Target: the Smr domain-containing protein from Mycoplasma, possibly a single domain of it: MRKLDLHGLTESEAIGKIQMALYSFEQNYDDEIEIITGFGSGRLKAVLEDELYRSGFRWHHRNGNKGSYIITK

Starting nanobody, numbered sequentially along the chain: QVQLVETGGGLVQPGGSLRLSCAASGFTFSSYFMGWARQVPGKGLEWVSYISPGGFTAYQDSVKGRFTISRDNAKSTVYLQMNSLKPEDTAVYYCATVDPWSTDPSGGKSWGQGTQVTVSS

Predicted structure:
Amino acid sequence: MRKLDLHGLTESEAIGKIQMALYSFEQNYDDEIEIITGFGSGRLKAVLEDELYRSGFRWHHRNGNKGSYIITK
Amino acid sequence: QVQLVETGGGLVQPGGSLRLSCAASGFTFSSYFMGWARQVPGKGLEWVSYISPGGFTAYQDSVKGRFTISRDNAKSTVYLQMNSLKPEDTAVYYCATVDPWSTDPSGGKSWGQGTQVTVSS
């Protein structure tokens, strides 16, 4: 399972990384990916959830960890 | 060895245009995500735009609608067309390989010295 860790990225960097990762996920046969935001101010979580909403991928938190998003097609 | 050579920078007035080029060698260019980043004076490195092998593009909000990334796989070259330039676009611009699954800002260790873009009256 591919993993993208967004810790330490600016919101601008995170948006670009998320878009490229979701594009890559759509183009391959992986069943799921993980994106990690951490818990900071919640800015990266908001960015990711907005991108996921627009993309239409389904997601849930890994084992209740609200800093971890498991994304499925 | 991977080499990336940026050209096309210069001094331009606000509202002007520039086209940056990045000549790549030493790797299978057509298989790589590519991108542009910029180093703004007094600030850190920030990504500007990305392009996939198949031509899917992404832009940071501050440049969306003004900048266009493109690639020519036959020439192993990435371009950044910059229109409606503003003083805040003043920076050293670097091209880089991009790994969509890596947090490394460079995506690799091989980029050139960058090309200076200065937007000033």
């Amino acid at each position: 399972m591919r993993k993208l860790d967004l810790h330490g990225l600016t919101e601008s960097e995170a948006i670009g990384k998320i878009q490229m990762a979701l594009y890559s996920f759509e183009q391959n046969y992986d069943d799921e990916i993980e994106i990690i935001t951490g818990f900071g101010s919640g800015r990266l979580k908001a960015v990711l959830e907005d991108e996921l909403y627009r993309s239409g991928f389904r997601w849930h938190h890994r084992n209740g960890n609200k800093g971890s998003y498991i994304i499925t097609k | 060895q991977v080499q990336l050579v940026e050209t096309g920078g210069g001094l331009v007035q606000p509202g002007g245009s520039l086209r940056l080029s990045c000549a790549a060698s030493g790797f299978t260019f057509s298989s790589y995500f590519m991108g542009w980043a910029r180093q703004v004076p007094g600030k850190g490195l920030e990504w500007v735009s990305y392009i996939s092998p198949g031509g899917f593009t992404a832009y940071q909000d501050s440049v969306k609608g003004r900048f266009t990334i493109s690639r020519d796989n036959a020439k192993s070259t990435v371009y950044l067309q910059m229109n409606s330039l503003k003083p805040e676009d003043t920076a050293v611009y670097y091209c880089a390989t991009v790994d969509p699954w890596s947090t490394d800002p460079s995506g690799g260790k091989s980029w050139g010295q960058g090309t200076q873009v200065t937007v000033s009256s």

All structures and binding effects here are computed, and only experiments could confirm them.

## Candidate 1: positions 51 and 54

Q: In the binder's CDR2, Ile51 grazes target Met20 and Gly54 grazes target Tyr23. What does Ile51Tyr + Gly54Ile do to the starting design?

A: It is predicted to impair binding, and no reliable bound arrangement emerges. Either larger side chain could distort the loop, as could losing glycine's flexibility. The starting design remains the incumbent, the best so far.

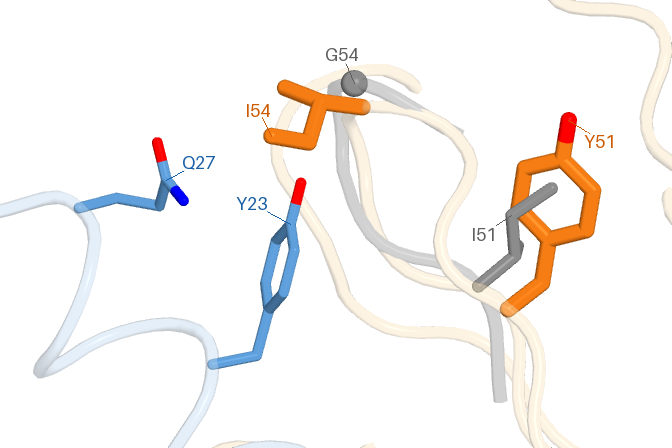
Ile51Tyr + Gly54Ile near target Tyr23 and Gln27, with old side chains gray, new ones orange and target residues blue. Each close-up shows one of several predicted models, with close polar atoms joined by dashes; the text follows the consensus of the predictions, so the two can differ.

## Candidate 2: positions 33, 58 and 101

Q: Phe33 in CDR1 rests against target Met20 and Tyr23, and Ala58 in CDR2 brushes target Gln19 and Met20. Trp101 in CDR3 contacts target Arg2, Leu4, Ala21, Phe25 and Ile33 and hydrogen-bonds to Ser24. How does Phe33Trp + Ala58Val + Trp101Phe fare?

A: It is expected to be a much stronger binder and becomes the incumbent. Trp33 keeps both partners, Val58 settles against Gln19, and Phe101 retains Arg2, Leu4, Ala21 and Ile33. The binder's framework Trp47 gains contact with target Ser12, including a hydrogen bond to its backbone. Better nonpolar fit may outweigh the lost Ser24 bond, though this candidate cannot apportion the credit.

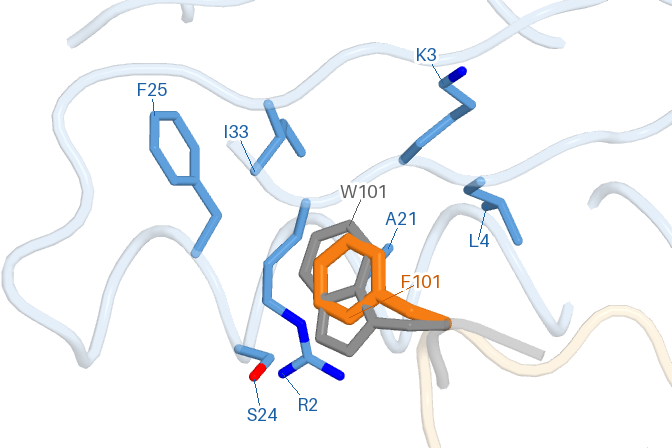
Trp101Phe among target Arg2, Leu4, Ala21, Ser24, Phe25 and Ile33.

## Candidate 3: positions 56, 100 and 101

Q: Binder Phe56 leans on target Tyr23, Pro100 meets target Met20 and Ser24, and Phe101 occupies the target's largely nonpolar patch around Leu4. What follows from Phe56Asn + Pro100Leu + Phe101Gln?

A: The candidate comes out far behind in the prediction, without a dependable placement. Trading two aromatic rings for polar amides probably sacrifices hydrophobic contact, and removing proline may loosen CDR3.

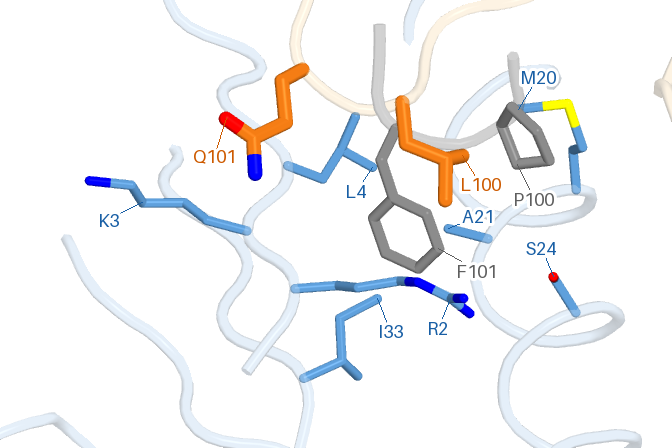
Pro100Leu + Phe101Gln with target Arg2, Leu4, Met20, Ala21, Ser24 and Ile33.

## Candidate 4: position 56

Q: The incumbent's Phe56 lies against target Tyr23. What is the effect of Phe56Val alone?

A: It is predicted to destabilize the complex severely, leaving the binder's position uncertain. Hydrophobicity alone seems insufficient here: short, branched valine probably lacks the reach and flat face that suit a tyrosine neighbor.

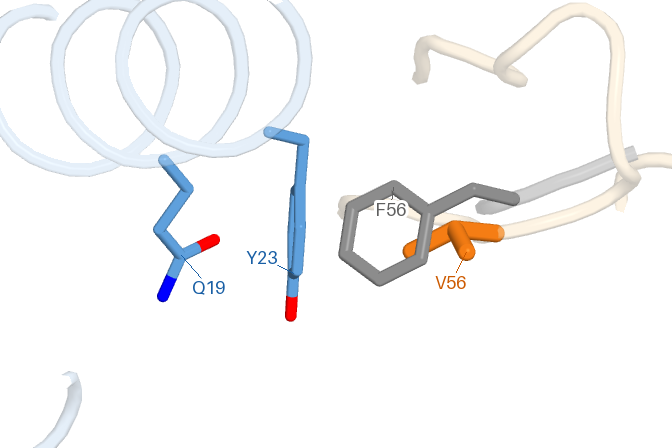
Phe56Val beside target Gln19 and Tyr23.

## Candidate 5: positions 50 and 52

Q: In CDR2, Tyr50 covers Gly16 and Met20 on the target's helix, while Ser52 touches target Tyr23. What about Tyr50Phe + Ser52Thr?

A: The pair is predicted to impair binding greatly, and the model finds no convincing complex. Removing one hydroxyl and adding one methyl look conservative, but the hydroxyl may matter structurally, or position 52 may have no spare room. The contacts do not distinguish these explanations.

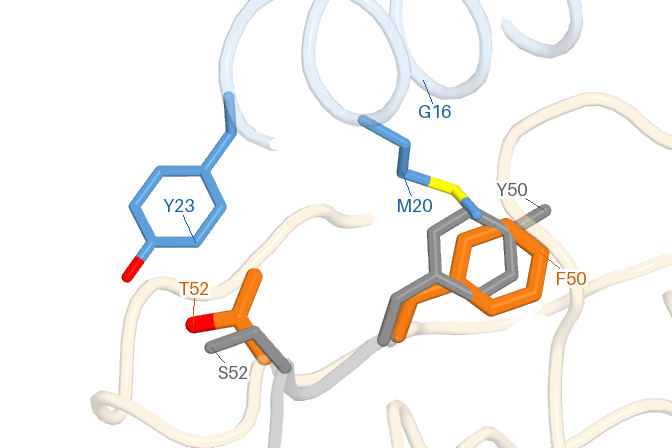
Tyr50Phe + Ser52Thr with target Gly16, Met20 and Tyr23.

## Candidate 6: position 33

Q: Binder Trp33 contacts target Met20 and Tyr23. What happens with the reversion Trp33Phe?

A: It comes out behind in the prediction, so Trp33 stays. Phe33 keeps both partners and adds target Ser24. Around Met20, binder Phe56 and Val58 gain contact while Val98 loses it. Tryptophan's broader ring probably fills this space better, and a longer list of neighbors need not mean a better fit.

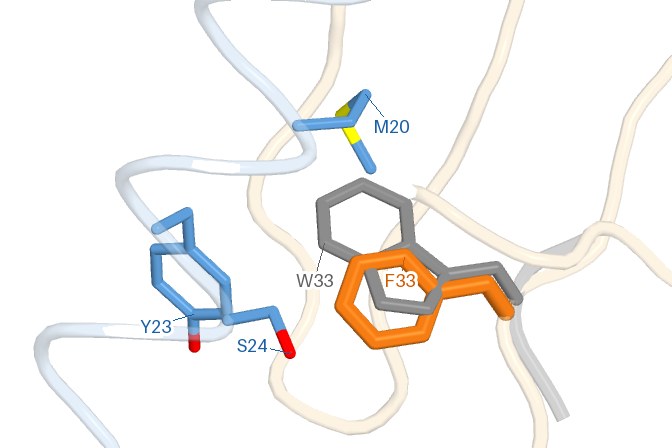
Trp33Phe against target Met20, Tyr23 and Ser24.

## Candidate 7: positions 52 and 101

Q: Binder Ser52 adjoins target Tyr23, and Phe101 reaches target Arg2, Leu4, Ala21 and Ile33. How does Ser52Trp + Phe101Val compare?

A: A much weaker binder is expected, with no trustworthy docking arrangement. Tryptophan may crowd Tyr23, valine may leave the Leu4 patch underfilled, or both.

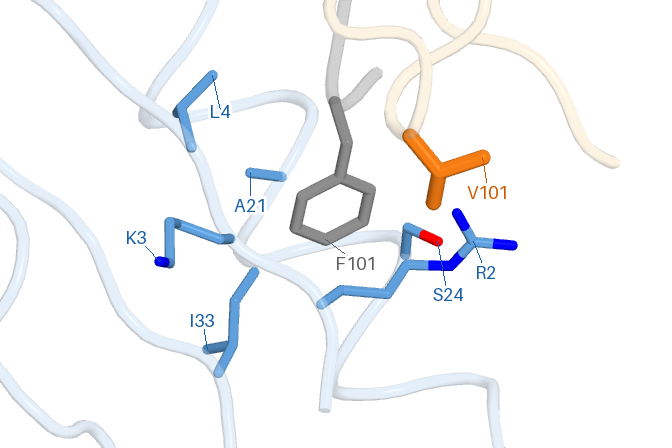
Phe101Val with target Arg2, Leu4, Ala21 and Ile33.

## Candidate 8: positions 32 and 103

Q: Tyr32 in CDR1 has no persistent target partner, and Thr103 in CDR3 only skims target Asp5 and Leu9. What does Tyr32Glu + Thr103Asn do?

A: It is predicted to improve binding, and both edits enter the incumbent. Neither new residue holds a lasting target contact, but a backbone hydrogen bond to target Lys17 passes from binder Asp99 to Asp104. A shift in CDR3 is plausible, though the contacts leave the gain largely unexplained.

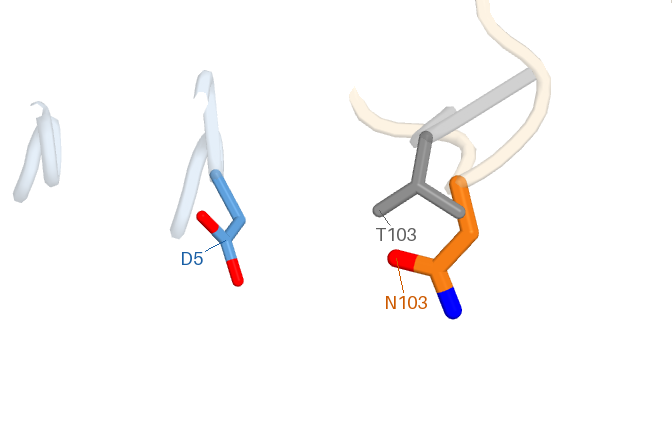
Thr103Asn near target Asp5.

## Candidate 9: positions 52, 99 and 100

Q: Binder Ser52 touches target Tyr23, Asp99 forms a salt bridge with target Arg2, and Pro100 sits on target Met20. What results from Ser52Phe + Asp99Gln + Pro100Val?

A: The edits are predicted to destabilize the complex greatly, and no credible binding mode appears. Crowding at 52, the missing charge and the loss of proline's rigidity are all possible causes.

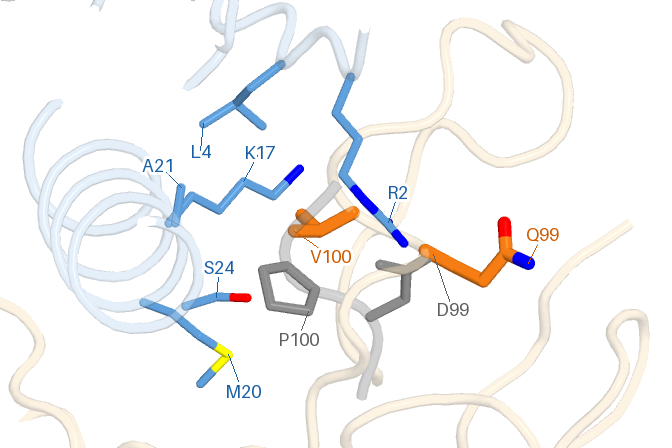
Asp99Gln + Pro100Val with target Arg2, Lys17, Met20 and Ser24.

## Candidate 10: positions 58 and 101

Q: Binder Val58 meets target Gln19, while Phe101 contacts target Arg2, Lys3, Leu4, Ala21 and Ile33. Where does Val58Gln + Phe101Ile land?

A: It comes out far behind in the prediction and cannot be placed with confidence. Glutamine may fit poorly at 58, and isoleucine may be a poor substitute for a flat ring. Every nonaromatic replacement at 101 so far has fared badly, although always alongside other edits.

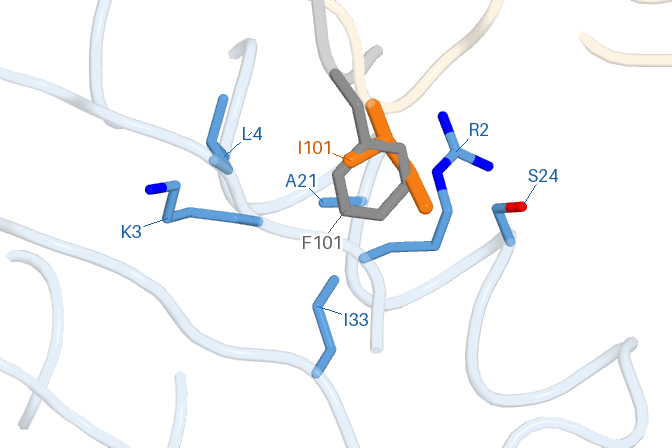
Phe101Ile with target Arg2, Lys3, Leu4, Ala21 and Ile33.

## Candidate 11: positions 100 and 107

Q: In CDR3, Pro100 rests on target Met20 and Gly107 lightly touches target Lys17. What is the outcome of Pro100Ser + Gly107Tyr?

A: This is expected to be a weaker binder. Ser100 keeps Met20 and hydrogen-bonds to target Ser24, Tyr107 contacts target Glu13 and Lys17, and Asn103 reaches target Asp5. However, binder Asp104 loses its bond to Lys17, and Pro105 leaves target Leu9. Replacing proline and glycine may reshape the loop at a cost the new contacts cannot repay.

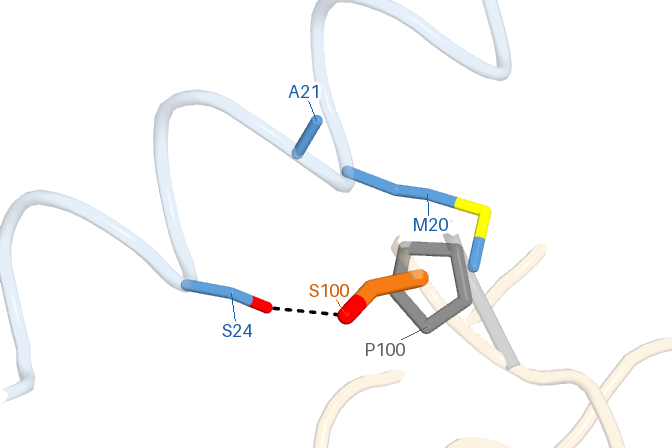
Pro100Ser beside target Met20, Ala21 and Ser24.

## Candidate 12: position 54

Q: The incumbent's Gly54, in CDR2, makes no sustained target contact. How does Gly54Asp fare?

A: It is predicted to stabilize the complex and is carried forward. Asp54 lies against target Tyr23 and hydrogen-bonds to it, although binder Asp104 loses its bond to target Lys17. A carboxylate is a good acceptor for a tyrosine hydroxyl, which probably explains the gain. Candidate 1's isoleucine could offer no such bond.

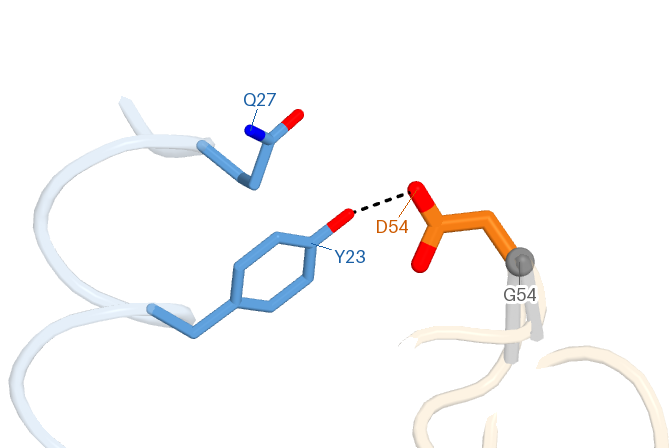
Gly54Asp near target Tyr23 and Gln27.

## Candidate 13: position 102

Q: Binder Ser102 hydrogen-bonds through its backbone to target Lys17. What does Ser102Asp do?

A: Predicted binding is essentially unchanged, and the incumbent keeps serine. Asp102 makes the same backbone bond, so its side chain apparently adds little in this setting.

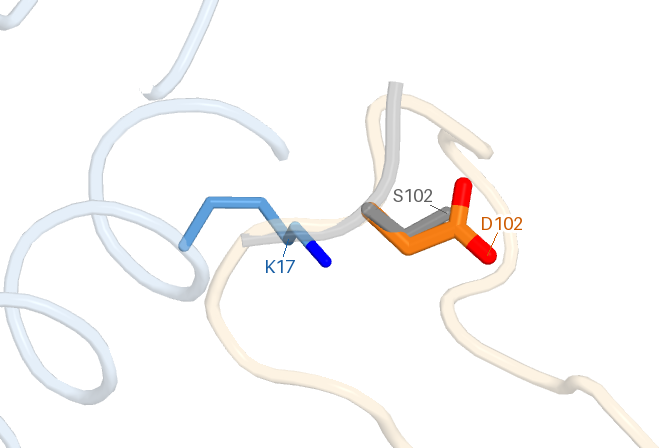
Ser102Asp beside target Lys17.

## Candidate 14: positions 99 and 102

Q: Binder Asp99 pairs with target Arg2, and Ser102's backbone bonds to target Lys17. What about Asp99Asn + Ser102Asp?

A: The pair comes out ahead in the prediction and becomes the incumbent. Asn99 gives up the salt bridge and takes over the backbone bond to Lys17. Asp102 now lies along the target's first strand, pairing backbones with Lys3, touching Leu4 and hydrogen-bonding to the Asp5 backbone. Binder Phe101 gains Lys3, while Asn103 contacts Arg2 and bonds to the backbone of target Met1.

Since Ser102Asp alone was neutral, neutralizing position 99 may free CDR3 to align with the strand. Asp99Asn is not tested alone, so cooperation remains an inference.

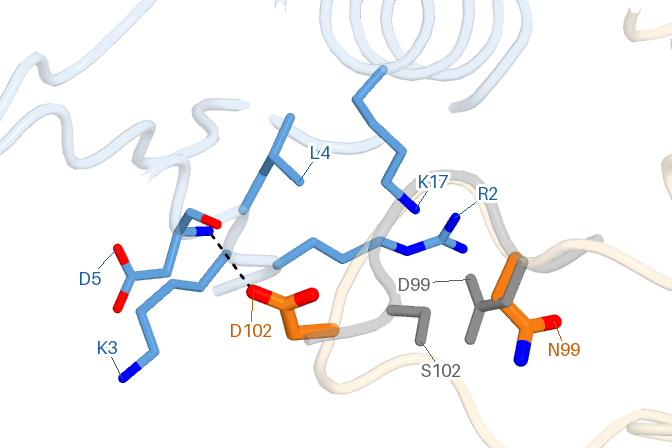
Asp99Asn + Ser102Asp with target Arg2, Lys3, Leu4, Asp5 and Lys17.

## Candidate 15: positions 56 and 102

Q: Binder Phe56 touches target Tyr23, and Asp102 engages target Lys3, Leu4 and Asp5. How does Phe56Met + Asp102Asn compare?

A: It is predicted to impair binding sharply. Met56 still reaches Tyr23 and binder Phe101 gains target Ser24, but Asn102 leaves the strand for a backbone bond to target Lys17. The lost strand pairing is a likely cost, and losing the ring at 56 may add to it.

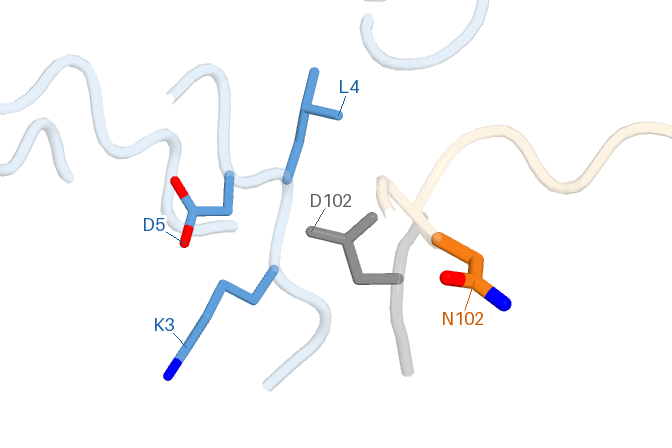
Asp102Asn beside target Lys3, Leu4 and Asp5.

## Candidate 16: positions 33 and 58

Q: Binder Trp33 covers target Met20 and Tyr23, and Val58 contacts target Gln19. What follows from Trp33Phe + Val58Ala?

A: A far weaker binder is expected. Phe33 adds target Ser24, Ala58 and Phe56 gain Met20, Tyr50 reaches target Lys17, and Asp61's backbone bonds to target Ser12. Meanwhile, binder Trp47 loses contact and a hydrogen bond with Ser12, and Asp54 no longer presses against Tyr23. The smaller side chains may let the binder shift along the helix. The drop exceeds candidate 6's, hinting that Val58 matters too, though the incumbents differ.

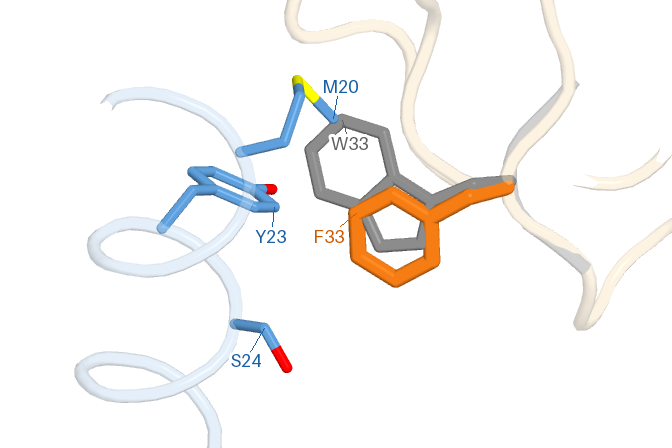
Trp33Phe with target Met20, Tyr23 and Ser24.

## The resulting design

Candidate 14 is the overall best. It has a confidently modelled interface and is expected to be a much stronger binder than the start. It carries Tyr32Glu + Phe33Trp + Gly54Asp + Ala58Val + Asp99Asn + Trp101Phe + Ser102Asp + Thr103Asn.

Final sequence: QVQLVETGGGLVQPGGSLRLSCAASGFTFSSEWMGWARQVPGKGLEWVSYISPDGFTVYQDSVKGRFTISRDNAKSTVYLQMNSLKPEDTAVYYCATVNPFDNDPSGGKSWGQGTQVTVSS

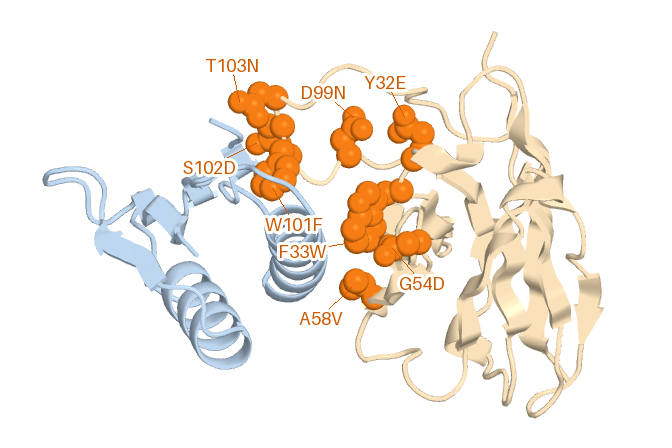
The final complex, with the target pale blue, the binder pale orange and side chains that differ from the start as orange spheres.

## What this target wants

Along the target's helix, the predictions favor broad aromatic cover: binder Trp33 over Met20 and Tyr23, Phe56 against Tyr23, and Tyr50 over Gly16 and Met20. Asp54 supplies a hydrogen bond to Tyr23, Val58 meets Gln19, and Trp47 holds Ser12. The single edits give the clearest evidence, supporting Trp33, Asp54 and Phe56.

In CDR3, they favor Pro100 against target Met20 and Phe101 in the patch around target Ala21 and Ile33. Neutral Asn99 together with acidic Asp102 accompanies pairing with the target's first strand, where binder Asn103 adds backbone-directed hydrogen bonds and Asp104 forms a salt bridge with Arg2.

The predictions disfavor shrinking the side chains at binder positions 33 and 56. On less direct evidence from combined edits, they also argue against enlarging Ser52, replacing Pro100, removing the ring at 101 or neutralizing Asp102.